# Reading a Helical, Charge-Rich Binding Site, One Variant at a Time

The target is a DNA-binding protein from the TACK group of archaea; the sequence shown may be only one of its domains.

Target sequence: MELPREWLERARVFLKDASRHLREGVYWLSCFDSHQAVEFYLKAFSIALTGMYPFSHDLVELLGFLEDAGVKVPKKLYVYADALTPHYTLSRYPGRKHLKYSKELAKRCLKYAKKIIEWVEKEASKKS

The binder is a 77-residue minibinder.

Starting binder sequence: MISLRIFRPIRRFLRERHYGGGDGEDDYLQGESYLAFLDKIDNSDDNIDDADLLAALEKFYPPEDYAELLAELEALQ

This is the structural model for those sequences.
Amino acid sequence: MELPREWLERARVFLKDASRHLREGVYWLSCFDSHQAVEFYLKAFSIALTGMYPFSHDLVELLGFLEDAGVKVPKKLYVYADALTPHYTLSRYPGRKHLKYSKELAKRCLKYAKKIIEWVEKEASKKS
Amino acid sequence: MISLRIFRPIRRFLRERHYGGGDGEDDYLQGESYLAFLDKIDNSDDNIDDADLLAALEKFYPPEDYAELLAELEALQ
Repeated sequence: MELPREWLERARVFLKDASRHLREGVYWLSCFDSHQAVEFYLKAFSIALTGMYPFSHDLVELLGFLEDAGVKVPKKLYVYADALTPHYTLSRYPGRKHLKYSKELAKRCLKYAKKIIEWVEKEASKKS
Repeated sequence: MISLRIFRPIRRFLRERHYGGGDGEDDYLQGESYLAFLDKIDNSDDNIDDADLLAALEKFYPPEDYAELLAELEALQ
């Protein structure tokens, strides 16, 4: 199936920026971009399947919507989505007492985002 | 679909367990048990099931913690 072009274009910019910010040492922004890349990919898939998407940044909820639409969602992706979801808010607020954005955390954010996105692309190619 | 129904209690369990004695709702994100759980799942086969998720929790969390989770999951049956 073909994913909506405008949503994919934005998602791919976020994904490129996630990689670039990791290389540049801007770790909080790399995690934010990783989250946003996944959000836009999941919304694009939701639109392609149903014509709509949930108004949410909770990646677990977005996966659940796809599952309700009949897609078999691997259980690992729920774990990855849950791990990414907090970074939509937390990454943007310096001084959160217990979360330090490190290179290792940003690498984890990007890795999990890529795993979800690769799954979306694989599933979308099957539904054509 | 059953996967999100089962995952919600697991999600809540993960978010409520933080061994650093933190005062924020996001303290779990840096917890050793949580990070080990994530790594275990990441290193697992692509097609894991609910039992695989629960086994990973059992490995890295105290039995008394996940016993409550198991009871909640049984109640969803």

The site lies mostly on target helices. It mixes greasy surface (Val60, Tyr78, Val79, Pro86, Leu90, Tyr112) with acids (Asp58, Glu67, Asp82) and bases (Lys75, Lys76, Arg108, Lys111), while Leu99 and Lys100 sit in a loop. The starting binder meets it with helix 1, a long loop, helix 2 and the start of helix 3. Every structure and every outcome here is computed; nothing has been measured in a laboratory.

Each variant is built on the baseline, the best design so far. A variant predicted to beat the baseline replaces it; otherwise its edits are dropped.

## 1. S3E + L29N + D45N

S3E is in helix 1; L29N and D45N are in loops. Does this variant belong in the bin for stronger binders, weaker binders, or no change?

Result: Weaker binder, by prediction. The binder's Ser3 hydrogen-bonds to the target's Glu67 and Lys75 and packs on Tyr78. Glu3 gains a salt bridge with Lys75 but sits close to Glu67, and the like charges probably work against each other. Leu29 packs on Pro86 and Leu99, while Asn29 holds no steady contact. Position 45 grazes Lys76 before and after. The three effects can't be separated.

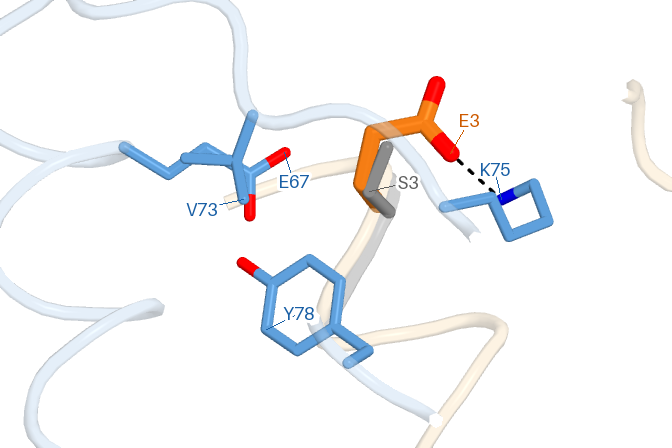
Close-up of S3E, with the old side chain in gray, the new one in orange, and target residues Glu67, Val73, Lys75 and Tyr78 in blue. Throughout, dashed lines are the polar contacts of just the one model drawn; some don't hold up in repeat predictions, and the text doesn't count them.

## 2. M1Q + D26Y + D45P

All three edits are in loops. Is this variant a stronger binder than the baseline?

Result: Yes, stronger, according to the prediction. Asp26 packs on the target's Leu90 and pairs with Arg96. Tyr26 gives up that salt bridge and packs on Pro86 and Leu90, where its larger aromatic side chain probably offers more surface. Positions 1 and 45 make only marginal contact either way. Elsewhere, the binder's Asp42 gains a salt bridge with Arg108 and contacts with Tyr112, but loses its hydrogen bonds to Lys76 and Tyr80. All three edits carry forward in the new baseline, and none can claim the gain alone.

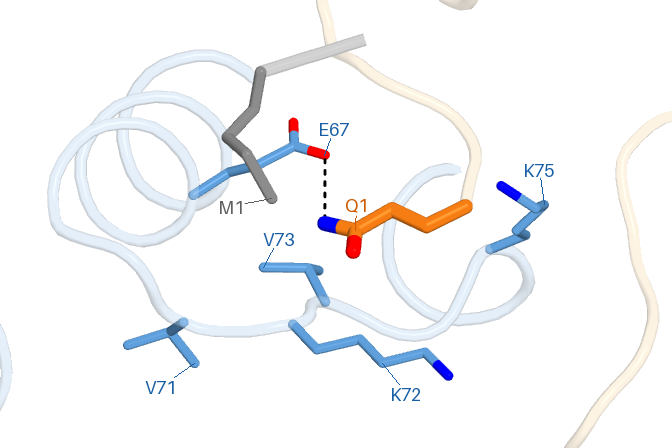
Close-up of M1Q, the old binder laid onto the new pose, with target residues Glu67, Val71, Lys72, Val73 and Lys75.

## 3. R15K + L29F + D50E

R15K is in helix 1, L29F in the loop and D50E in helix 3. Is the variant a gain, a loss, or neutral for binding?

Result: Loss, and a large one, in the prediction. The modelled complex is no longer reliable, so there are no new contacts to read. In the baseline, Arg15 pairs with the target's Asp82, Leu29 packs on Pro86 and Leu99, and Asp50 pairs with Lys75. Two edits keep their charge and the third stays greasy, so the old contacts don't explain the size of the drop.

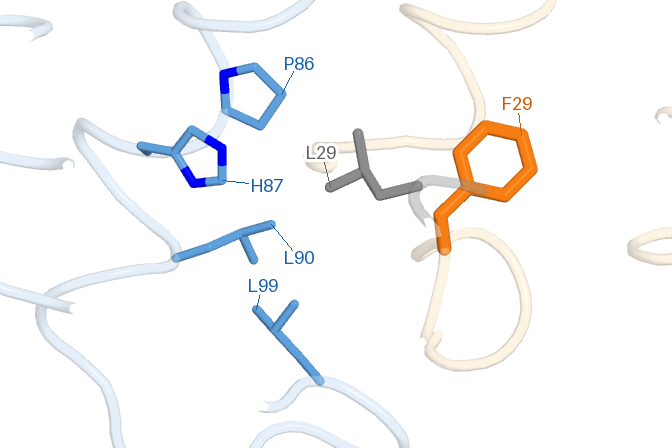
Close-up of L29F, with target residues Pro86, His87, Leu90 and Leu99.

## 4. Y28N + Q30L + D39Q

Y28N and Q30L are in the loop, D39Q in helix 2. Is the variant positive, negative, or null for affinity?

Result: Negative, most likely, and by a wide margin. Leu30 still packs on the target's Leu99, as Gln30 does, and Tyr28 has only a light touch on Pro86 to lose. The clearer change is at position 39, where Asp39 pairs with Arg108 and Gln39 finds no steady partner, probably because it carries no charge. Asp42 loses its own salt bridge with Arg108 too, though it gains a hydrogen bond to Tyr80.

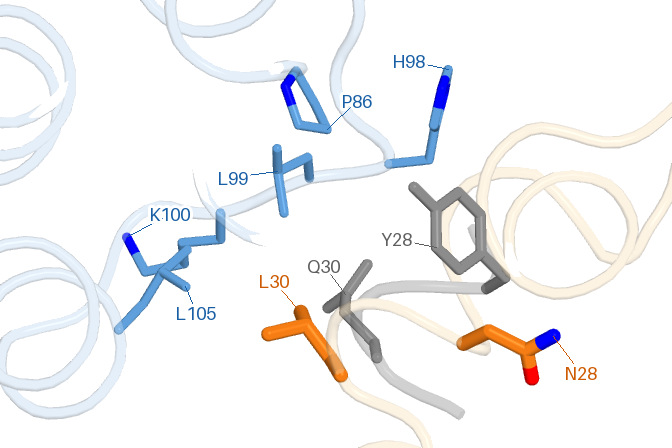
Close-up of Q30L and Y28N, with target residues Pro86, His98, Leu99, Lys100 and Leu105.

## 5. F37M + I41V + D50L

F37M and I41V are in helix 2, D50L in helix 3. How does the variant compare with the baseline?

Result: It probably underperforms the baseline, and badly. Phe37 packs on the target's Val79, which Met37 only brushes. Val41 keeps the contacts of Ile41 with Lys76 and Val79 and adds Tyr80, so lost contact there is not the problem. Asp50 packs on and pairs with Lys75; Leu50 does neither, presumably because it has no charge to offer. New hydrogen bonds from the binder's Tyr28 and Tyr34 to Asp82 don't rescue the prediction.

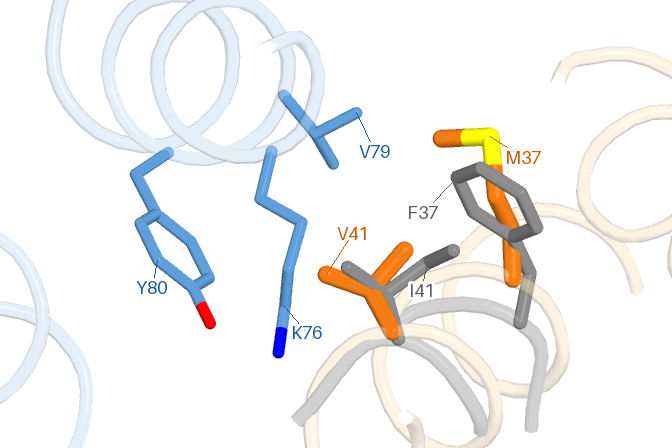
Close-up of I41V and F37M, with target residues Lys76, Val79 and Tyr80.

## 6. Q30L + L35W + S44D

Q30L and S44D are in loops, L35W in helix 2. Is the variant an improvement or a regression?

Result: A regression, predicted to be large. The model gives no dependable placement for this binder. Before the edits, Gln30 packs on the target's Leu99, Leu35 lightly touches Arg108, and the backbone of Ser44 hydrogen-bonds to Lys76. None of this accounts for so large a fall, and Q30L keeps its Leu99 contact in variant 4.

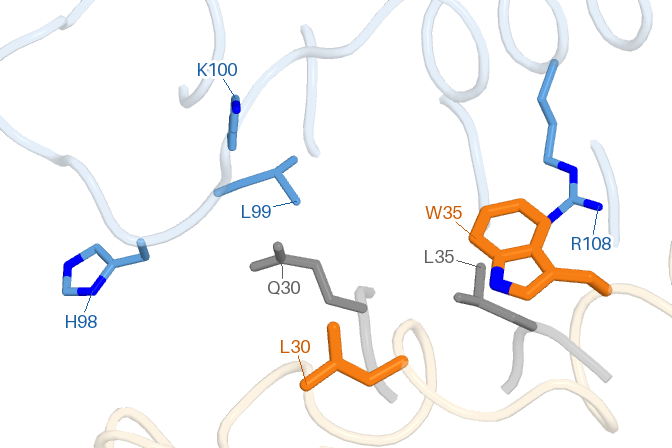
Close-up of Q30L and L35W, the variant laid onto the earlier design's pose, with target residues His98, Leu99, Lys100 and Arg108.

## 7. F7V + R11V + Q30M

F7V and R11V are in helix 1, Q30M in the loop. Stronger binder, weaker binder, or no change?

Result: Weaker binder, by a large predicted margin. Phe7 packs across the target's Val60, Tyr78, Val79 and Asp82. Arg11 pairs with Asp58 and Asp82 and also packs on Val60. With all three edits, the modelled interface falls apart. A likely contributor is that valine has no charge with which to answer the two aspartates.

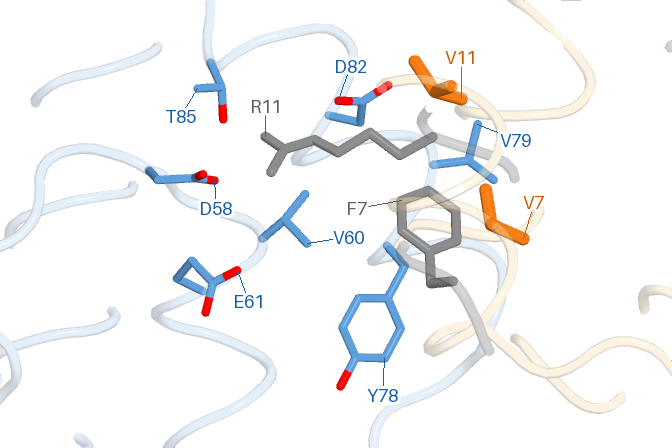
Close-up of R11V and F7V, the variant laid onto the earlier design's pose, with target residues Asp58, Val60, Glu61, Tyr78, Val79, Asp82 and Thr85.

## 8. L29F + I41D + P45E

L29F and P45E are in loops, I41D in helix 2. Is this variant a stronger binder than the baseline?

Result: No, much weaker in the prediction. The binder's position on the target can't be trusted here. Ile41 normally packs on the target's Lys76 and Val79, and its backbone hydrogen-bonds to Lys76. A charged aspartate is probably a poor match for Val79. Leu29 has contacts with Pro86 and Leu99 at stake, while Pro45 has almost none.

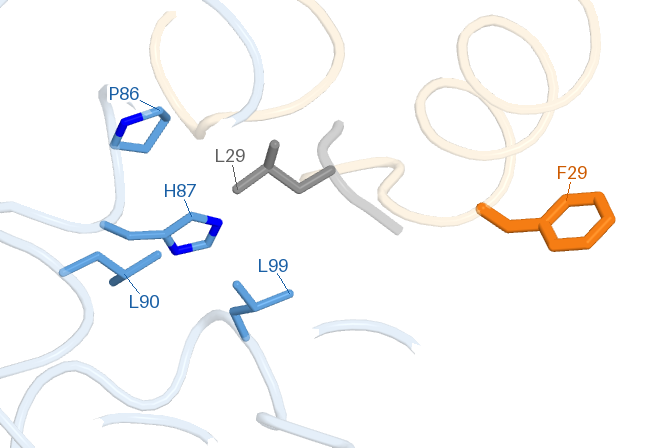
Close-up of L29F, the variant laid onto the earlier design's pose, with target residues Pro86, His87, Leu90 and Leu99.

## 9. L4E + R8L + I41S

L4E and R8L are in helix 1, I41S in helix 2. Gain, loss, or neutral?

Result: Loss, predicted to be large. Leu4 packs on the target's Gly64 and Tyr78, with a backbone hydrogen bond to Glu67, and Arg8 pairs with Glu61. Ile41 contributes its contacts with Lys76 and Val79. No convincing complex survives the three edits. Leucine at position 8 cannot form a salt bridge with Glu61, which may be part of the cause.

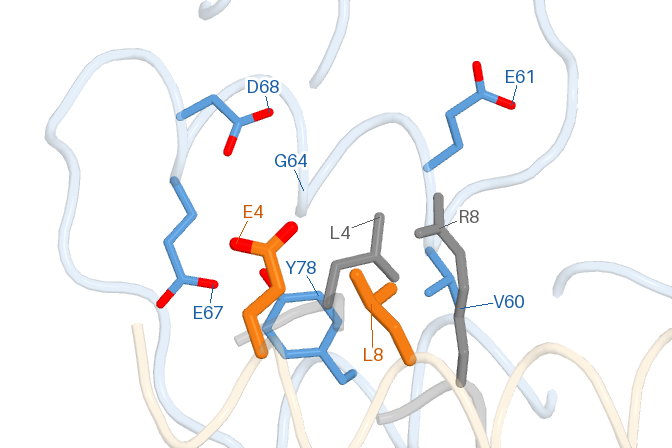
Close-up of L4E and R8L, with target residues Val60, Glu61, Gly64, Glu67, Asp68 and Tyr78.

## 10. L35F + D39M + I41A

All three edits are in helix 2. Positive, negative, or null for affinity?

Result: Negative, most likely, and strongly so. Asp39 pairs with the target's Arg108, Ile41 packs on Lys76 and Val79, and Leu35 barely reaches Arg108. The variant has no modelled pose worth interpreting. Met39, like Gln39 in variant 4, has no charge for Arg108, which plausibly hurts, but the three edits remain entangled.

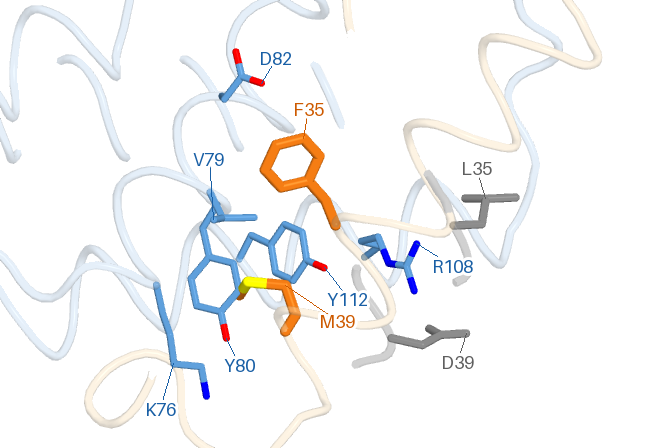
Close-up of L35F and D39M, the variant laid onto the earlier design's pose, with target residues Lys76, Val79, Tyr80, Asp82, Arg108 and Tyr112.

## 11. Q30M + L35A + L38F

Q30M is in the loop; L35A and L38F are in helix 2. How does the variant compare with the baseline?

Result: It probably underperforms the baseline by a long way. Leu38 packs on the target's Arg108 and Tyr112, Gln30 packs on Leu99, and Leu35 contributes little directly. The prediction loses its grip on how the two proteins meet, and these contacts don't show which edit is responsible.

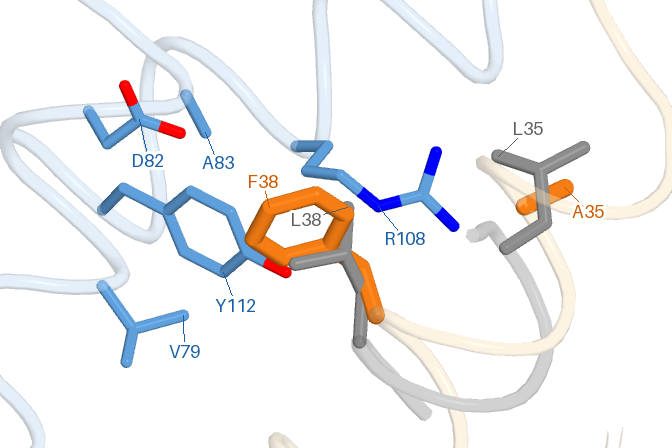
Close-up of L38F and L35A, with target residues Val79, Asp82, Ala83, Arg108 and Tyr112.

## 12. F7E + L29R + Q30R

F7E is in helix 1, L29R and Q30R in the loop. An improvement or a regression?

Result: A regression, again a large one by prediction. Glu7 gains a salt bridge with the target's Lys75 and keeps Tyr78, but loses Phe7's packing on Val60, Val79 and Asp82. A small, charged side chain probably can't replace that greasy contact. Arg29 and Arg30 settle on nothing, leaving Leu99 without either partner. The whole pose also shifts, with the binder's Tyr19 taking over Pro86 and Leu90 from Tyr26, so single contacts deserve caution.

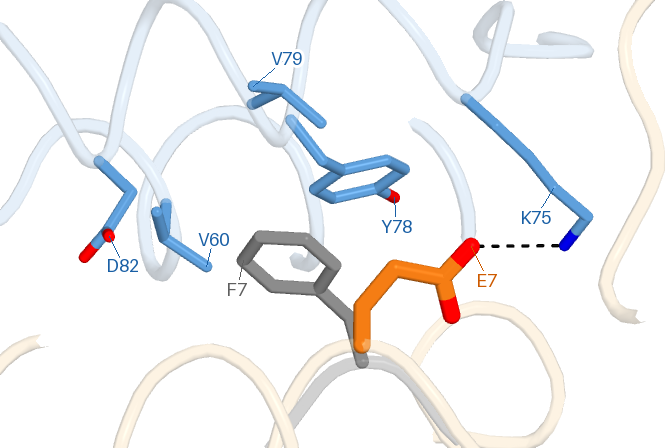
Close-up of F7E, with target residues Val60, Lys75, Tyr78, Val79 and Asp82.

## 13. R11K + Y34K + I48V

R11K is in helix 1, Y34K in helix 2 and I48V in a loop. Stronger binder, weaker binder, or no change?

Result: Weaker binder, with a large predicted drop. Arg11 pairs with the target's Asp58 and Asp82, Tyr34 grazes Ala83, and Ile48 packs on Lys76. Lys11 keeps the positive charge, yet the variant yields no trustworthy complex. The contacts leave the cause open.

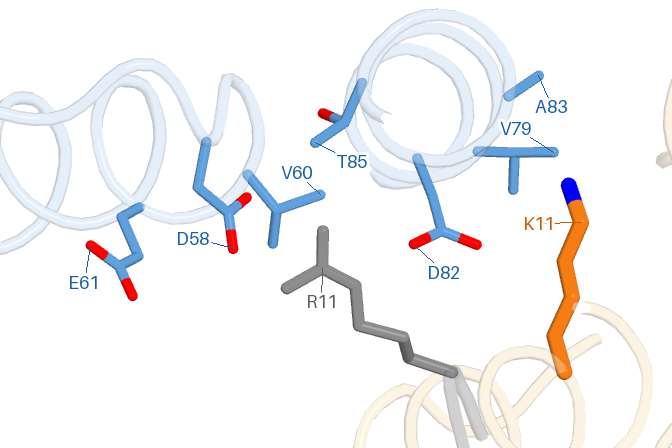
Close-up of R11K, with target residues Asp58, Val60, Glu61, Val79, Asp82, Ala83 and Thr85.

## 14. I2N + D27G + Q30E

I2N is in helix 1, D27G and Q30E in the loop. Is this variant a stronger binder than the baseline?

Result: Yes, stronger, in the prediction. Glu30 keeps Gln30's packing on the target's Leu99 and adds a hydrogen bond from its side chain to the backbone of Lys100. Its negative charge may also suit a neighborhood that includes that lysine. Position 2 grazes Glu67 before and after, and position 27 has no steady contact either way. Glu30 is thus the visible change, though not a proven sole cause. All three edits join the baseline.

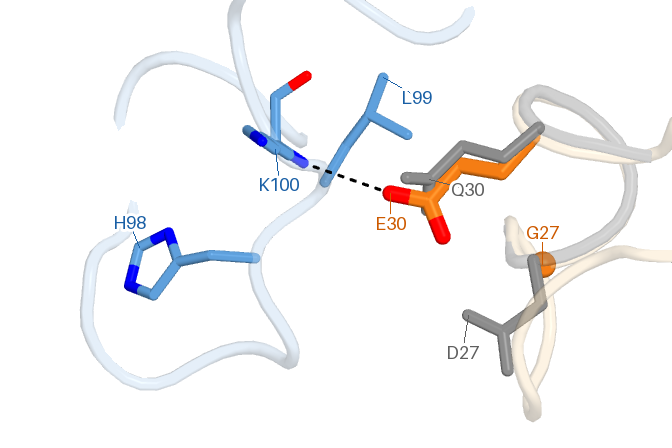
Close-up of Q30E and D27G, with target residues His98, Leu99 and Lys100.

## 15. Q1E + R11E + D46A

Q1E and D46A are in loops, R11E in helix 1. Gain, loss, or neutral?

Result: Loss, and a large one as modelled. Gln1 packs on the target's Glu67, Arg11 pairs with Asp58 and Asp82, and Asp46 pairs with Lys76. The edited binder has no credible docked arrangement. Glu11 would set a negative charge against two aspartates, a likely source of repulsion.

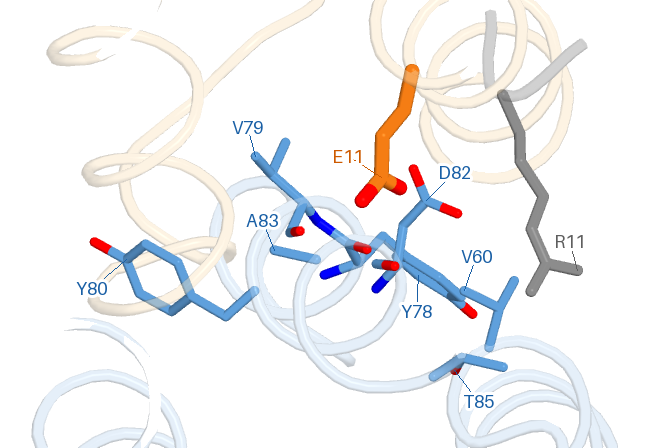
Close-up of R11E, the variant laid onto the earlier design's pose, with target residues Val60, Tyr78, Val79, Tyr80, Asp82, Ala83 and Thr85.

## 16. D39S + D49N + D50K

D39S is in helix 2, D49N in a loop and D50K in helix 3. Positive, negative, or null for affinity?

Result: Negative, most likely, by a wide margin. Asp39 pairs with the target's Arg108 and Asp50 with Lys75, while Asp49 only skims Lys75. The variant's interface can't be modelled with confidence. Lys50 would face Lys75 with the same charge, which probably counts against it.

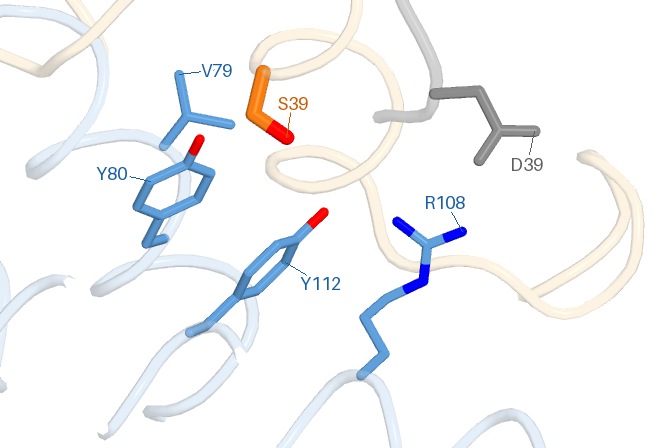
Close-up of D39S, the variant laid onto the earlier design's pose, with target residues Val79, Tyr80, Arg108 and Tyr112.

## 17. L4Y + Y26F + L29R

L4Y is in helix 1, Y26F and L29R in the loop. How does the variant compare with the baseline?

Result: It probably underperforms the baseline, plainly but not drastically. Tyr4 keeps Leu4's contacts with the target's Gly64, Tyr78 and Glu67 and adds Val60. The loop fares worse: Phe26 leaves Pro86 and Leu90, and Arg29 leaves Pro86 and Leu99, perhaps because a charged side chain suits that greasy patch poorly. The binder's Tyr28 moves onto Pro86 and Leu90, but Glu30 loses its hydrogen bond to Lys100.

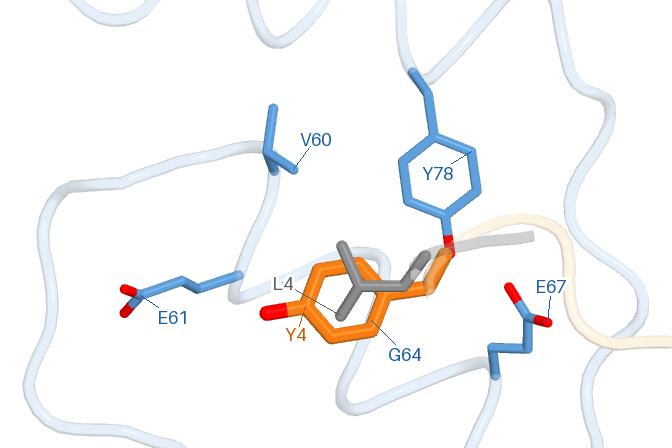
Close-up of L4Y, with target residues Val60, Glu61, Gly64, Glu67 and Tyr78.

## 18. Y26H + D42R + S44R

Y26H and S44R are in loops, D42R in helix 2. An improvement or a regression?

Result: A regression, predicted to be large. Asp42 pairs with the target's Arg108 and Lys111 and also contacts Tyr112. Arg42 would bring a positive charge to two positive residues, a probable clash of like charges. Tyr26's packing on Pro86 and Leu90 is also at stake, as is the Ser44 backbone hydrogen bond to Lys76. No usable pose emerges.

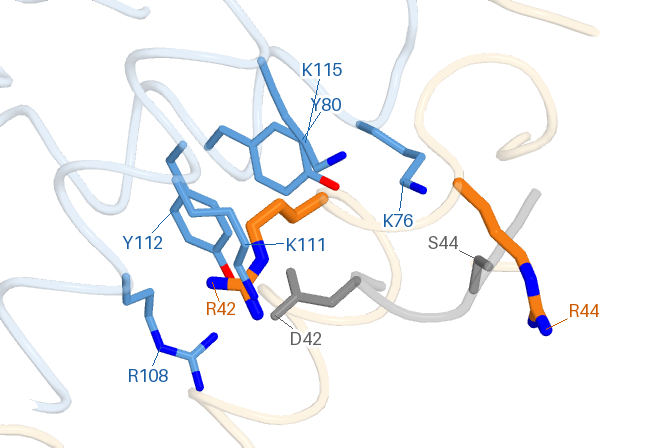
Close-up of D42R and S44R, the variant laid onto the earlier design's pose, with target residues Lys76, Tyr80, Arg108, Lys111, Tyr112 and Lys115.

## 19. E30T + L38F + I48V

E30T and I48V are in loops, L38F in helix 2. Stronger binder, weaker binder, or no change?

Result: Weaker binder, by a plain predicted margin. Thr30 barely reaches the target's Leu99 and loses the hydrogen bond to Lys100, probably because it is shorter than glutamate. Phe38 gains Val79, Tyr80 and Ala83 and keeps Tyr112, but gives up Arg108. Val48 holds Lys76 and drops Lys75. Asp42 also loses its salt bridge with Arg108, so the extra greasy contact at position 38 comes with losses elsewhere.

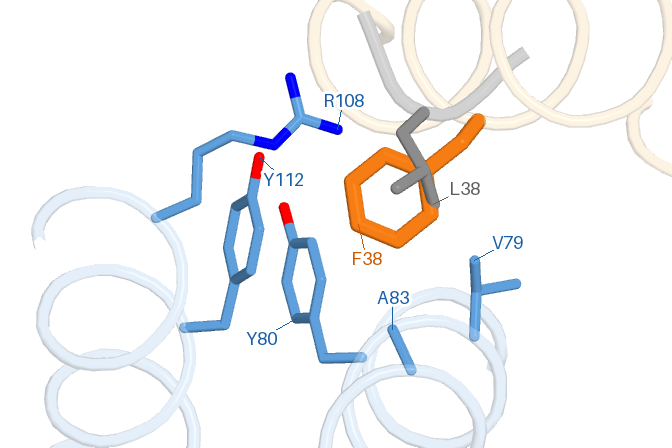
Close-up of L38F, with target residues Val79, Tyr80, Ala83, Arg108 and Tyr112.

## The best design

The overall best is variant 14, which carries M1Q, D26Y and D45P from variant 2 together with I2N, D27G and Q30E. It is predicted to be far better than the starting binder, and its modelled interface is confident.

Final binder sequence: QNSLRIFRPIRRFLRERHYGGGDGEYGYLEGESYLAFLDKIDNSPDNIDDADLLAALEKFYPPEDYAELLAELEALQ

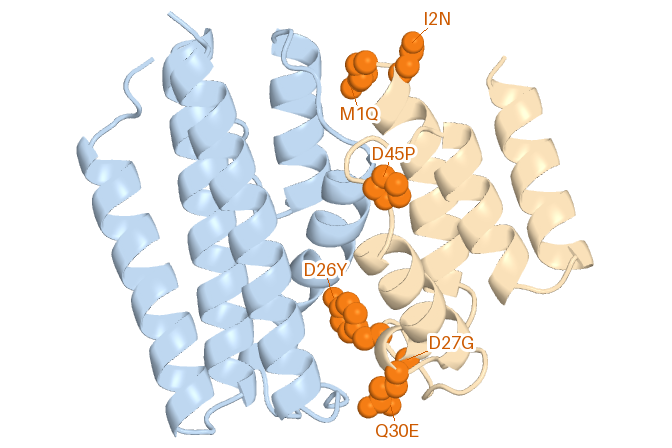
The whole final complex, with the target in pale blue, the binder in pale orange, and the side chains that differ from the start shown as orange spheres.

## What this target wants from a binder

The predictions favor a binder that matches the site's patches of charge and grease. On helix 1, Phe7 covers Val60, Tyr78 and Val79, while Arg11 and Arg15 answer the target's acids. Lysine, valine and glutamate at position 11 all appear in variants that fail badly, so arginine looks the safest choice. Near Glu67, a small polar Ser3 seems preferable to another acid.

In the loop, Tyr26 and Leu29 serve the greasy patch of Pro86, Leu90 and Leu99. Asparagine and arginine at position 29 lose that contact, and phenylalanine there appears only in variants without a reliable pose. Glu30 adds a link to Lys100 that none of the other residues modelled there shows.

On helix 2 and beyond, Asp39, Asp42, Asp46 and Asp50 face lysines and arginines, and the predictions favor keeping these acids. Phe37 and Ile41 supply greasy contact with Val79; valine at position 41 keeps that contact, though in a variant that does poorly overall.

What to avoid, then, is like charge against like, uncharged side chains where a salt bridge stands, and charged ones on the greasy patches. Since every variant changes three positions at once, these are well-supported leanings rather than isolated proofs.